Designing an antibody against a putative pterin-4-alpha-carbinolamine dehydratase

A lysine on one of the target's helices stands out at this site. In the starting model, an antibody aspartate pairs with its charge while a leucine and a tyrosine lie against it. The target is a putative bacterial pterin-4-alpha-carbinolamine dehydratase, possibly a single domain of the full protein, and the binder is an antibody Fv. All structures and binding effects described here are computed, and none has been measured.

Target sequence: MRRRILLSGLAVTGLMGATANGANANNGKLNPQQLAQIVPQGWQVIAGKKLSREFKFKDFVQAFGFMTKVGIAAEKLEHHPEWLNIYNSVSIDLTTHDAGGITSLDIELATKINALL

Starting antibody: VH: EVQLQESGPSLVKPSQTLSLTCSVTGDSSRRTAWSWIRKFPGNKLEYMGYIKPSGKPYYHPSLKSRISITRDTSKNQYYLQLNSVTTEDTATYYCASLSLDVWGAGTTVTVSS VL: DIVLTQSPATLSVTPGDSVSLSCRASQSVYALLHWYQQKSHESPRLLIKYAYLLASGIPSRFSGSGSGTDFTLSINSVETEDFGMYFCQQDSDEPYTFGGGTKLEIK

Numbering runs sequentially along each chain. Antibody residues carry the label VH or VL, and unlabelled residues belong to the target.

The lysine is Lys112, which shares a helical surface with Glu108, Thr111, Ala115 and Leu116. The VL loops cover this surface and also reach Lys69 and Lys76, while the second VH loop, CDR-H2, meets the loop residue Glu78. Each candidate carries one mutation and is compared with the reference, the best design so far, which begins as the starting antibody.

1. Aspartate in place of VL Tyr30 is predicted to weaken binding sharply. In the reference, this CDR-L1 ring rests against Lys69 and Leu116, and without it the model cannot place the antibody with confidence. Aspartate might seem a natural partner for a lysine, but it is short and offers little nonpolar surface. The likely cost is lost cover for Leu116 and the hydrocarbon stem of Lys69.

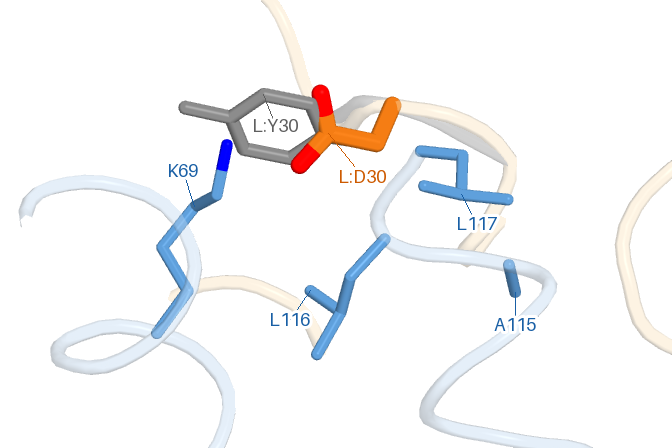
Aspartate in place of VL Tyr30, with the old side chain in gray, the new one in orange, and target residues Lys69, Ala115, Leu116 and Leu117 in blue. Here and below, any dashes link polar atoms that lie close in one sampled model; the text follows the consensus of the predictions, so the two can differ.

2. With glycine in place of VH Ser54, predicted affinity decreases greatly. This CDR-H2 serine holds Glu78 through both backbone and side-chain hydrogen bonds, and the candidate has no reliable bound arrangement. Glycine removes the hydroxyl and makes the backbone more flexible, so it plausibly undermines both bonds at once.

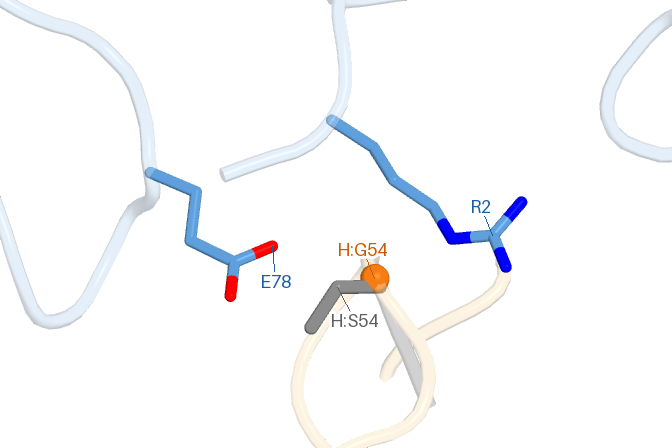
Glycine in place of VH Ser54, shown with target residues Arg2 and Glu78.

3. Isoleucine in place of VL Leu32 leaves predicted binding essentially unchanged. Both side chains sit in CDR-L1 against Lys112, Ala115 and Leu116. The antibody shifts and gains a backbone hydrogen bond between VL Asp91 and Lys112, with no clear net benefit. This nonpolar patch seems to accept either shape, and the reference keeps its leucine.

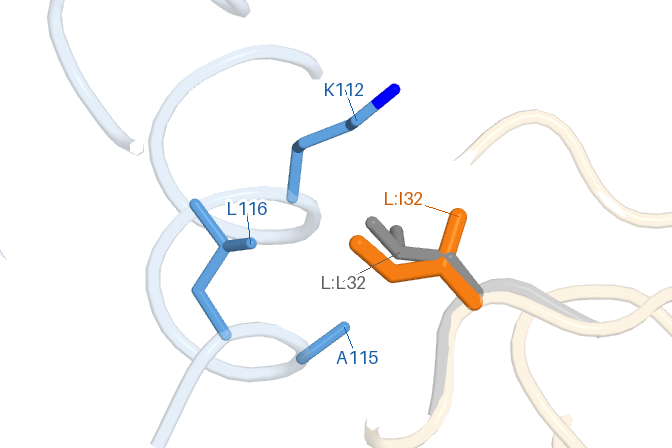
Isoleucine in place of VL Leu32, beside target residues Lys112, Ala115 and Leu116.

4. Lysine in place of VL Tyr50 greatly reduces predicted binding. The CDR-L2 tyrosine forms a hydrogen bond with Glu108 and lays its ring across Thr111, Lys112 and Ala115. Lysine could in principle pair with Glu108, but no dependable complex emerges. A thin, flexible chain is probably a poor substitute for the ring, and it brings positive charge close to Lys112.

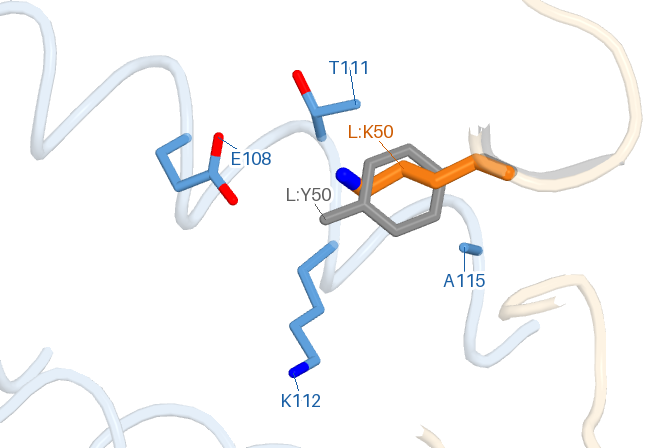
Lysine in place of VL Tyr50, with target residues Glu108, Thr111, Lys112 and Ala115.

5. Leucine in place of VH Ser29 is predicted to diminish binding severely. The serine lies in CDR-H1 and has no lasting contact with the target, yet the candidate fails to settle into a convincing position. Lost contacts cannot explain this. One possibility is that the larger, nonpolar side chain disturbs the shape of the loop.

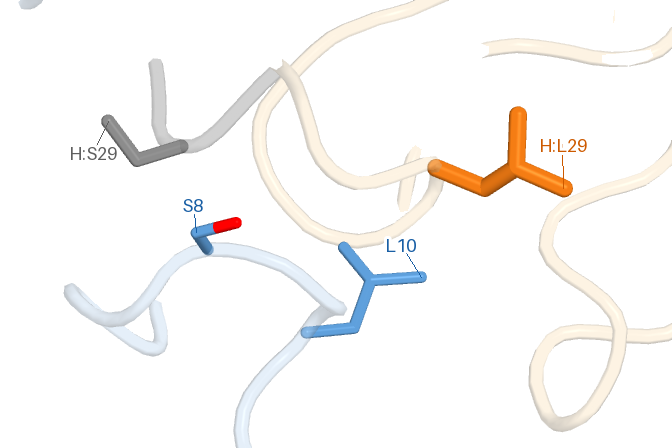
Leucine in place of VH Ser29, shown with target residues Ser8 and Leu10.

6. With alanine in place of VH Ser28, predicted binding is reduced. Neither residue at this CDR-H1 position touches the target consistently, although the antibody sits differently after the mutation. The contacts offer no explanation, and any role for the missing hydroxyl is presumably indirect.

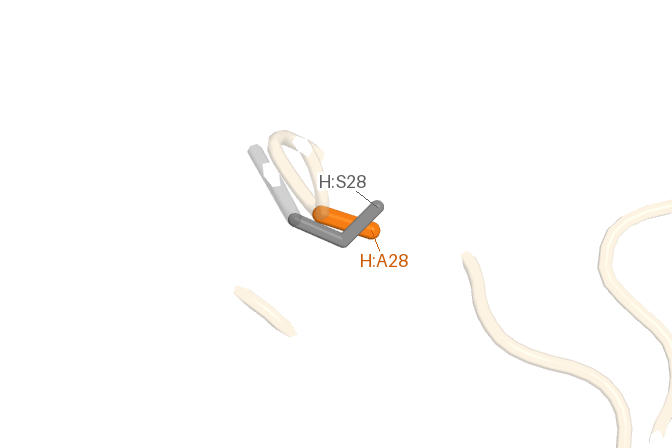
Alanine in place of VH Ser28, with no target residue near enough to appear.

7. Tryptophan in place of VL Glu94 brings a large decrease in predicted affinity. The CDR-L3 glutamate only grazes Lys76, and the tryptophan version yields no trustworthy binding geometry. Charges attract over a distance, so the glutamate may contribute more than its light contact suggests. The bulky ring may also crowd the interface, and this mutation cannot separate the two effects.

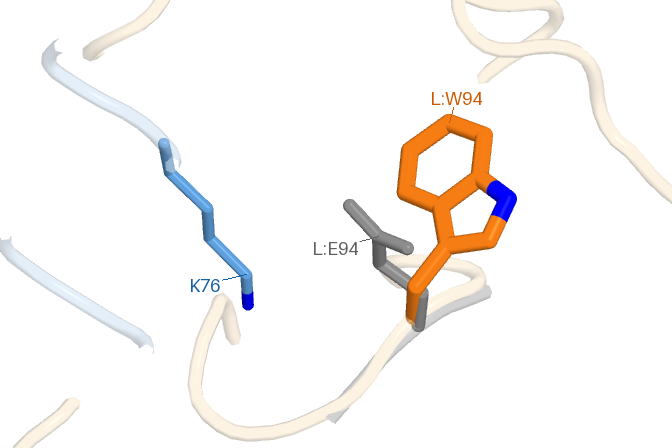
Tryptophan in place of VL Glu94, near target residue Lys76.

8. Aspartate in place of VH Ser28 has little effect on predicted binding. The antibody shifts, but aspartate, like serine, makes no regular contact with the target. Taken with the alanine result, this suggests that the position prefers a small polar side chain, perhaps for the sake of the loop itself. Serine stays in the reference.

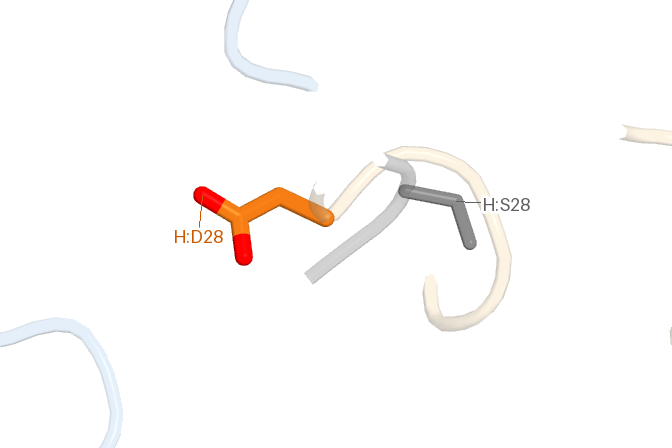
Aspartate in place of VH Ser28, with no target residue within drawing distance.

9. Phenylalanine in place of VL Tyr50 is predicted to weaken binding drastically. It retains the ring that lies over Thr111, Lys112 and Ala115 in the reference, but lacks the hydroxyl that bonds to Glu108. That small difference leaves the model unsure where the antibody belongs. The polar tip therefore seems important, and aromatic bulk alone appears insufficient.

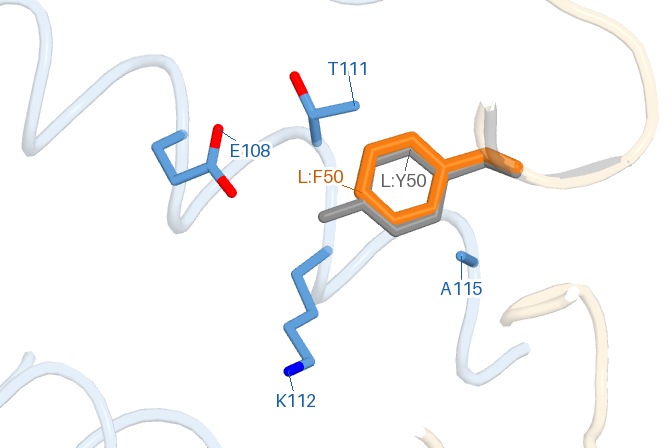
Phenylalanine in place of VL Tyr50, with target residues Glu108, Thr111, Lys112 and Ala115.

10. With arginine in place of VH Lys52, predicted binding is about the same. The CDR-H2 lysine leans against Glu78, and arginine does likewise after some repositioning of the antibody. Both are long and positively charged, which probably suits this acidic neighbor equally well. The lysine is retained.

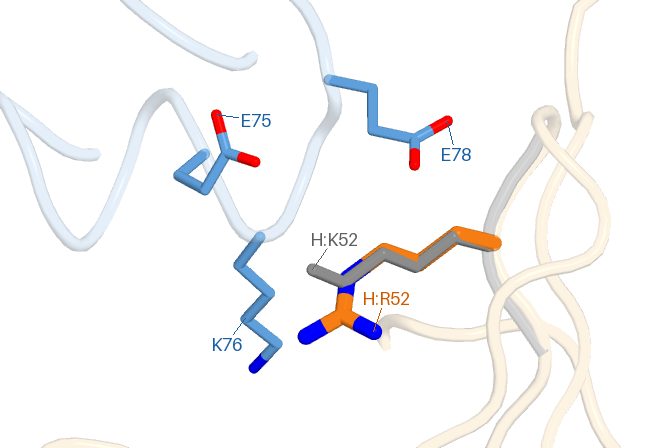
Arginine in place of VH Lys52, beside target residues Glu75, Lys76 and Glu78.

11. Valine in place of VH Leu98 causes a steep fall in predicted affinity. The leucine, in the short CDR-H3 loop, just brushes Lys76 and Leu77, and the candidate cannot be positioned reliably. Such faint contacts hardly account for the size of the loss. Valine is shorter and branches nearer the backbone, so it may leave a gap or alter the loop.

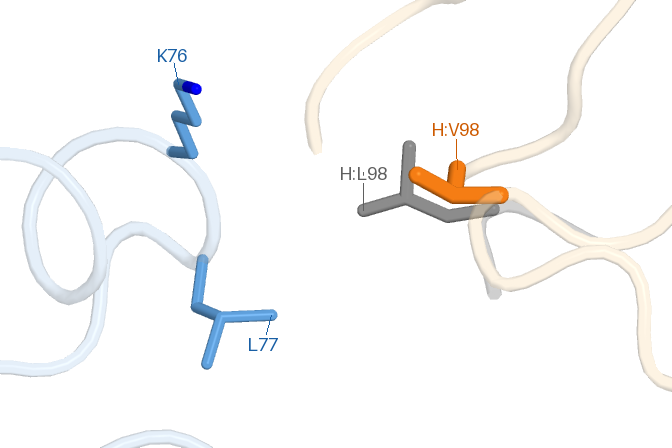
Valine in place of VH Leu98, near target residues Lys76 and Leu77.

12. Glutamine in place of VL Asp91 is predicted to diminish binding greatly. The CDR-L3 aspartate forms a salt bridge with Lys112, whereas glutamine gives no well-defined complex. An amide can still make hydrogen bonds, but it cannot balance the lysine's charge. Losing that balance is the most likely cause.

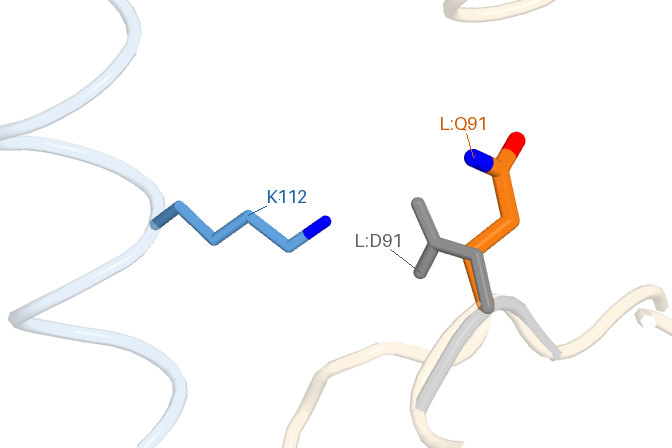
Glutamine in place of VL Asp91, shown with target residue Lys112.

13. With phenylalanine in place of VL Leu53, predicted binding is heavily reduced. This CDR-L2 leucine makes only glancing contact with Thr111. A larger ring might be expected to extend that contact, but the antibody's placement becomes uncertain. The contacts leave the reason open, though a rigid ring could crowd the helix or nearby VL Tyr50.

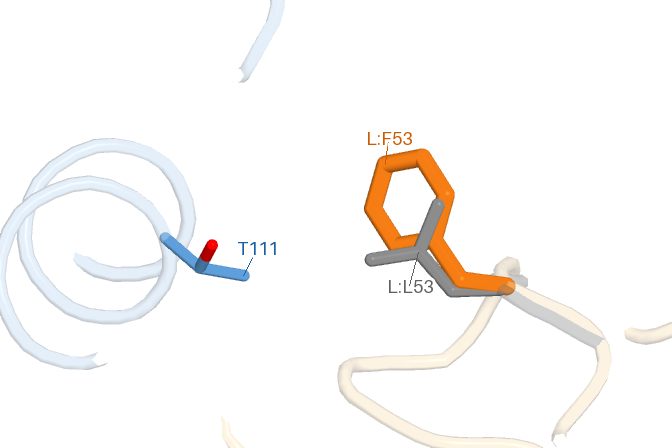
Phenylalanine in place of VL Leu53, next to target residue Thr111.

14. Arginine in place of VL Tyr50 decreases predicted affinity by a wide margin. Arginine has a flat end and can donate hydrogen bonds, yet it produces no credible replacement for the tyrosine's contacts with Glu108, Thr111, Lys112 and Ala115. Together with the lysine and phenylalanine results, this suggests that the site needs the ring and its neutral hydroxyl in combination.

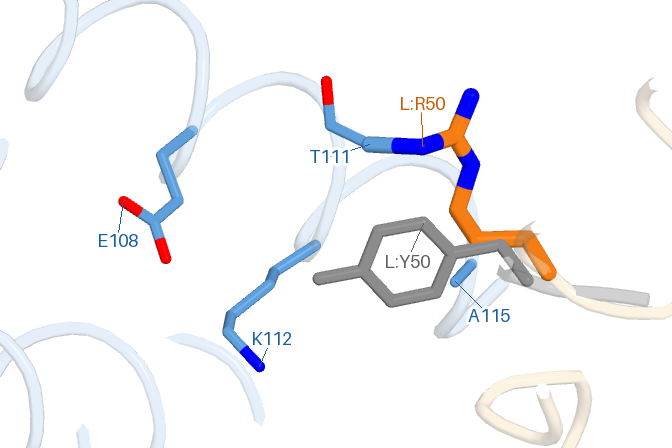
Arginine in place of VL Tyr50, with target residues Glu108, Thr111, Lys112 and Ala115.

15. Serine in place of VH Arg30 leaves predicted affinity much as it was. The CDR-H1 arginine has no persistent target contact, and the serine only skims Ser104 as the antibody shifts. Neither length nor positive charge seems to matter much here. With no clear gain, the reference keeps arginine.

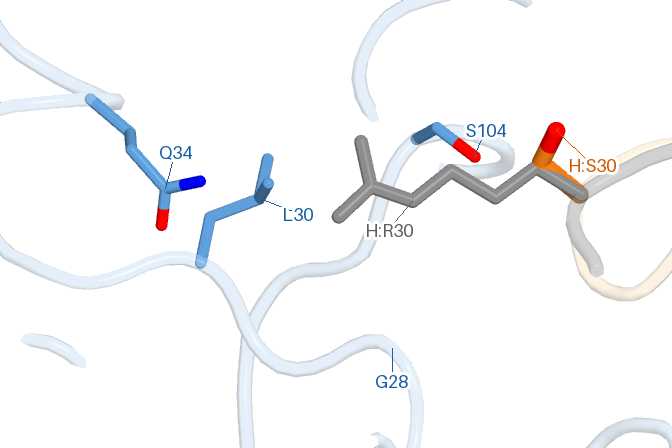
Serine in place of VH Arg30, shown with target residues Gly28, Leu30, Gln34 and Ser104.

16. Glycine in place of VH Thr32 is predicted to strengthen binding. Neither residue makes sustained contact with the target, but the antibody shifts and the adjacent VH Arg31 gains a hydrogen bond to the backbone of Leu77. Removing the branched threonine may give CDR-H1 the room or flexibility to bring that arginine into position. This candidate becomes the reference.

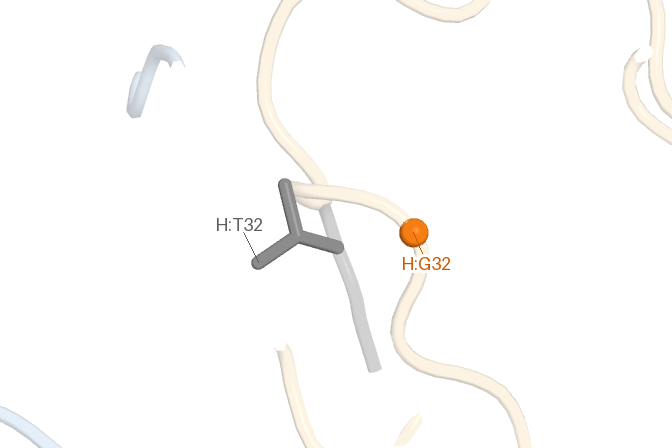
Glycine in place of VH Thr32, with no target residue close enough to be shown.

17. With glutamate in place of VL Asp91, predicted binding is improved over the new reference. Aspartate forms a salt bridge with Lys112 alone, while glutamate, in a shifted complex, bridges both Lys112 and Lys76. Its extra carbon probably lets the charge reach between the two lysines. Glutamine has similar length and fares poorly, so reach appears useful only when the charge is kept. This candidate becomes the reference.

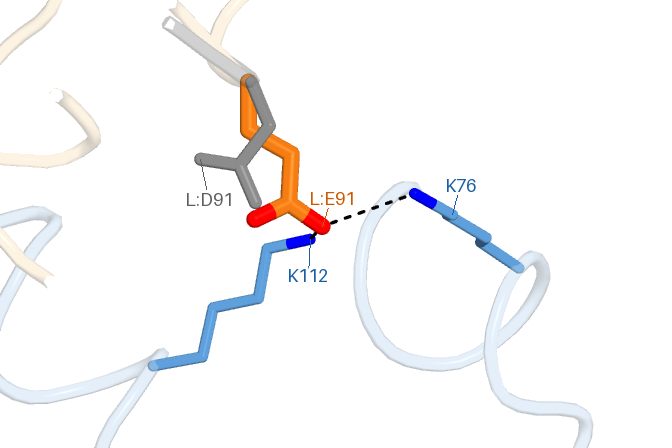
Glutamate in place of VL Asp91, with target residues Lys76 and Lys112.

The best design overall carries glycine in place of VH Thr32 and glutamate in place of VL Asp91. Its predicted binding is greatly improved over the starting antibody, although the modelled interface is only moderately confident.

Final antibody: VH: EVQLQESGPSLVKPSQTLSLTCSVTGDSSRRGAWSWIRKFPGNKLEYMGYIKPSGKPYYHPSLKSRISITRDTSKNQYYLQLNSVTTEDTATYYCASLSLDVWGAGTTVTVSS VL: DIVLTQSPATLSVTPGDSVSLSCRASQSVYALLHWYQQKSHESPRLLIKYAYLLASGIPSRFSGSGSGTDFTLSINSVETEDFGMYFCQQESDEPYTFGGGTKLEIK

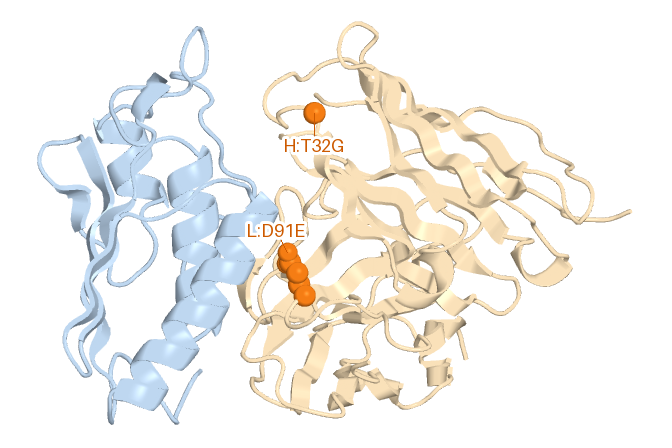
The whole final complex, with the target in pale blue, the antibody in pale orange and the mutated positions as orange spheres.

The predictions favor a binder that meets the target's two central lysines with negative charge. Glutamate at VL 91 reaches both Lys76 and Lys112, while VH Tyr50, VH Lys52, VH Leu98 and VL Tyr96 surround Lys76. Along the helical surface, they favor tyrosine at VL 30 over Lys69 and Leu116, leucine or isoleucine at VL 32, and a backbone hydrogen bond from VL Ala31 to Ala115. Tyrosine is also preferred at VL 50, where it covers Thr111, Lys112 and Ala115. Its starting hydrogen bond to Glu108 is absent from the final model, so that bond may not be the whole reason.

At Glu78, the models favor serine at VH 54 for hydrogen bonding, with lysine or arginine at VH 52 alongside. In CDR-H1, they favor glycine at VH 32, which appears to help VH Arg31 bond to the Leu77 backbone; in the final design that arginine also rests against Leu105.

The predictions argue against neutralizing VL 91, removing the hydroxyl at VH 54, or trading the tyrosines at VL 30 and VL 50 for the charged residues tried. They also discourage phenylalanine at VL 50 or VL 53, tryptophan at VL 94, valine at VH 98, and the nonpolar replacements tried at VH 28 and VH 29. Several of these positions have little or no contact with the target, so a lightly engaged residue is not necessarily free to change.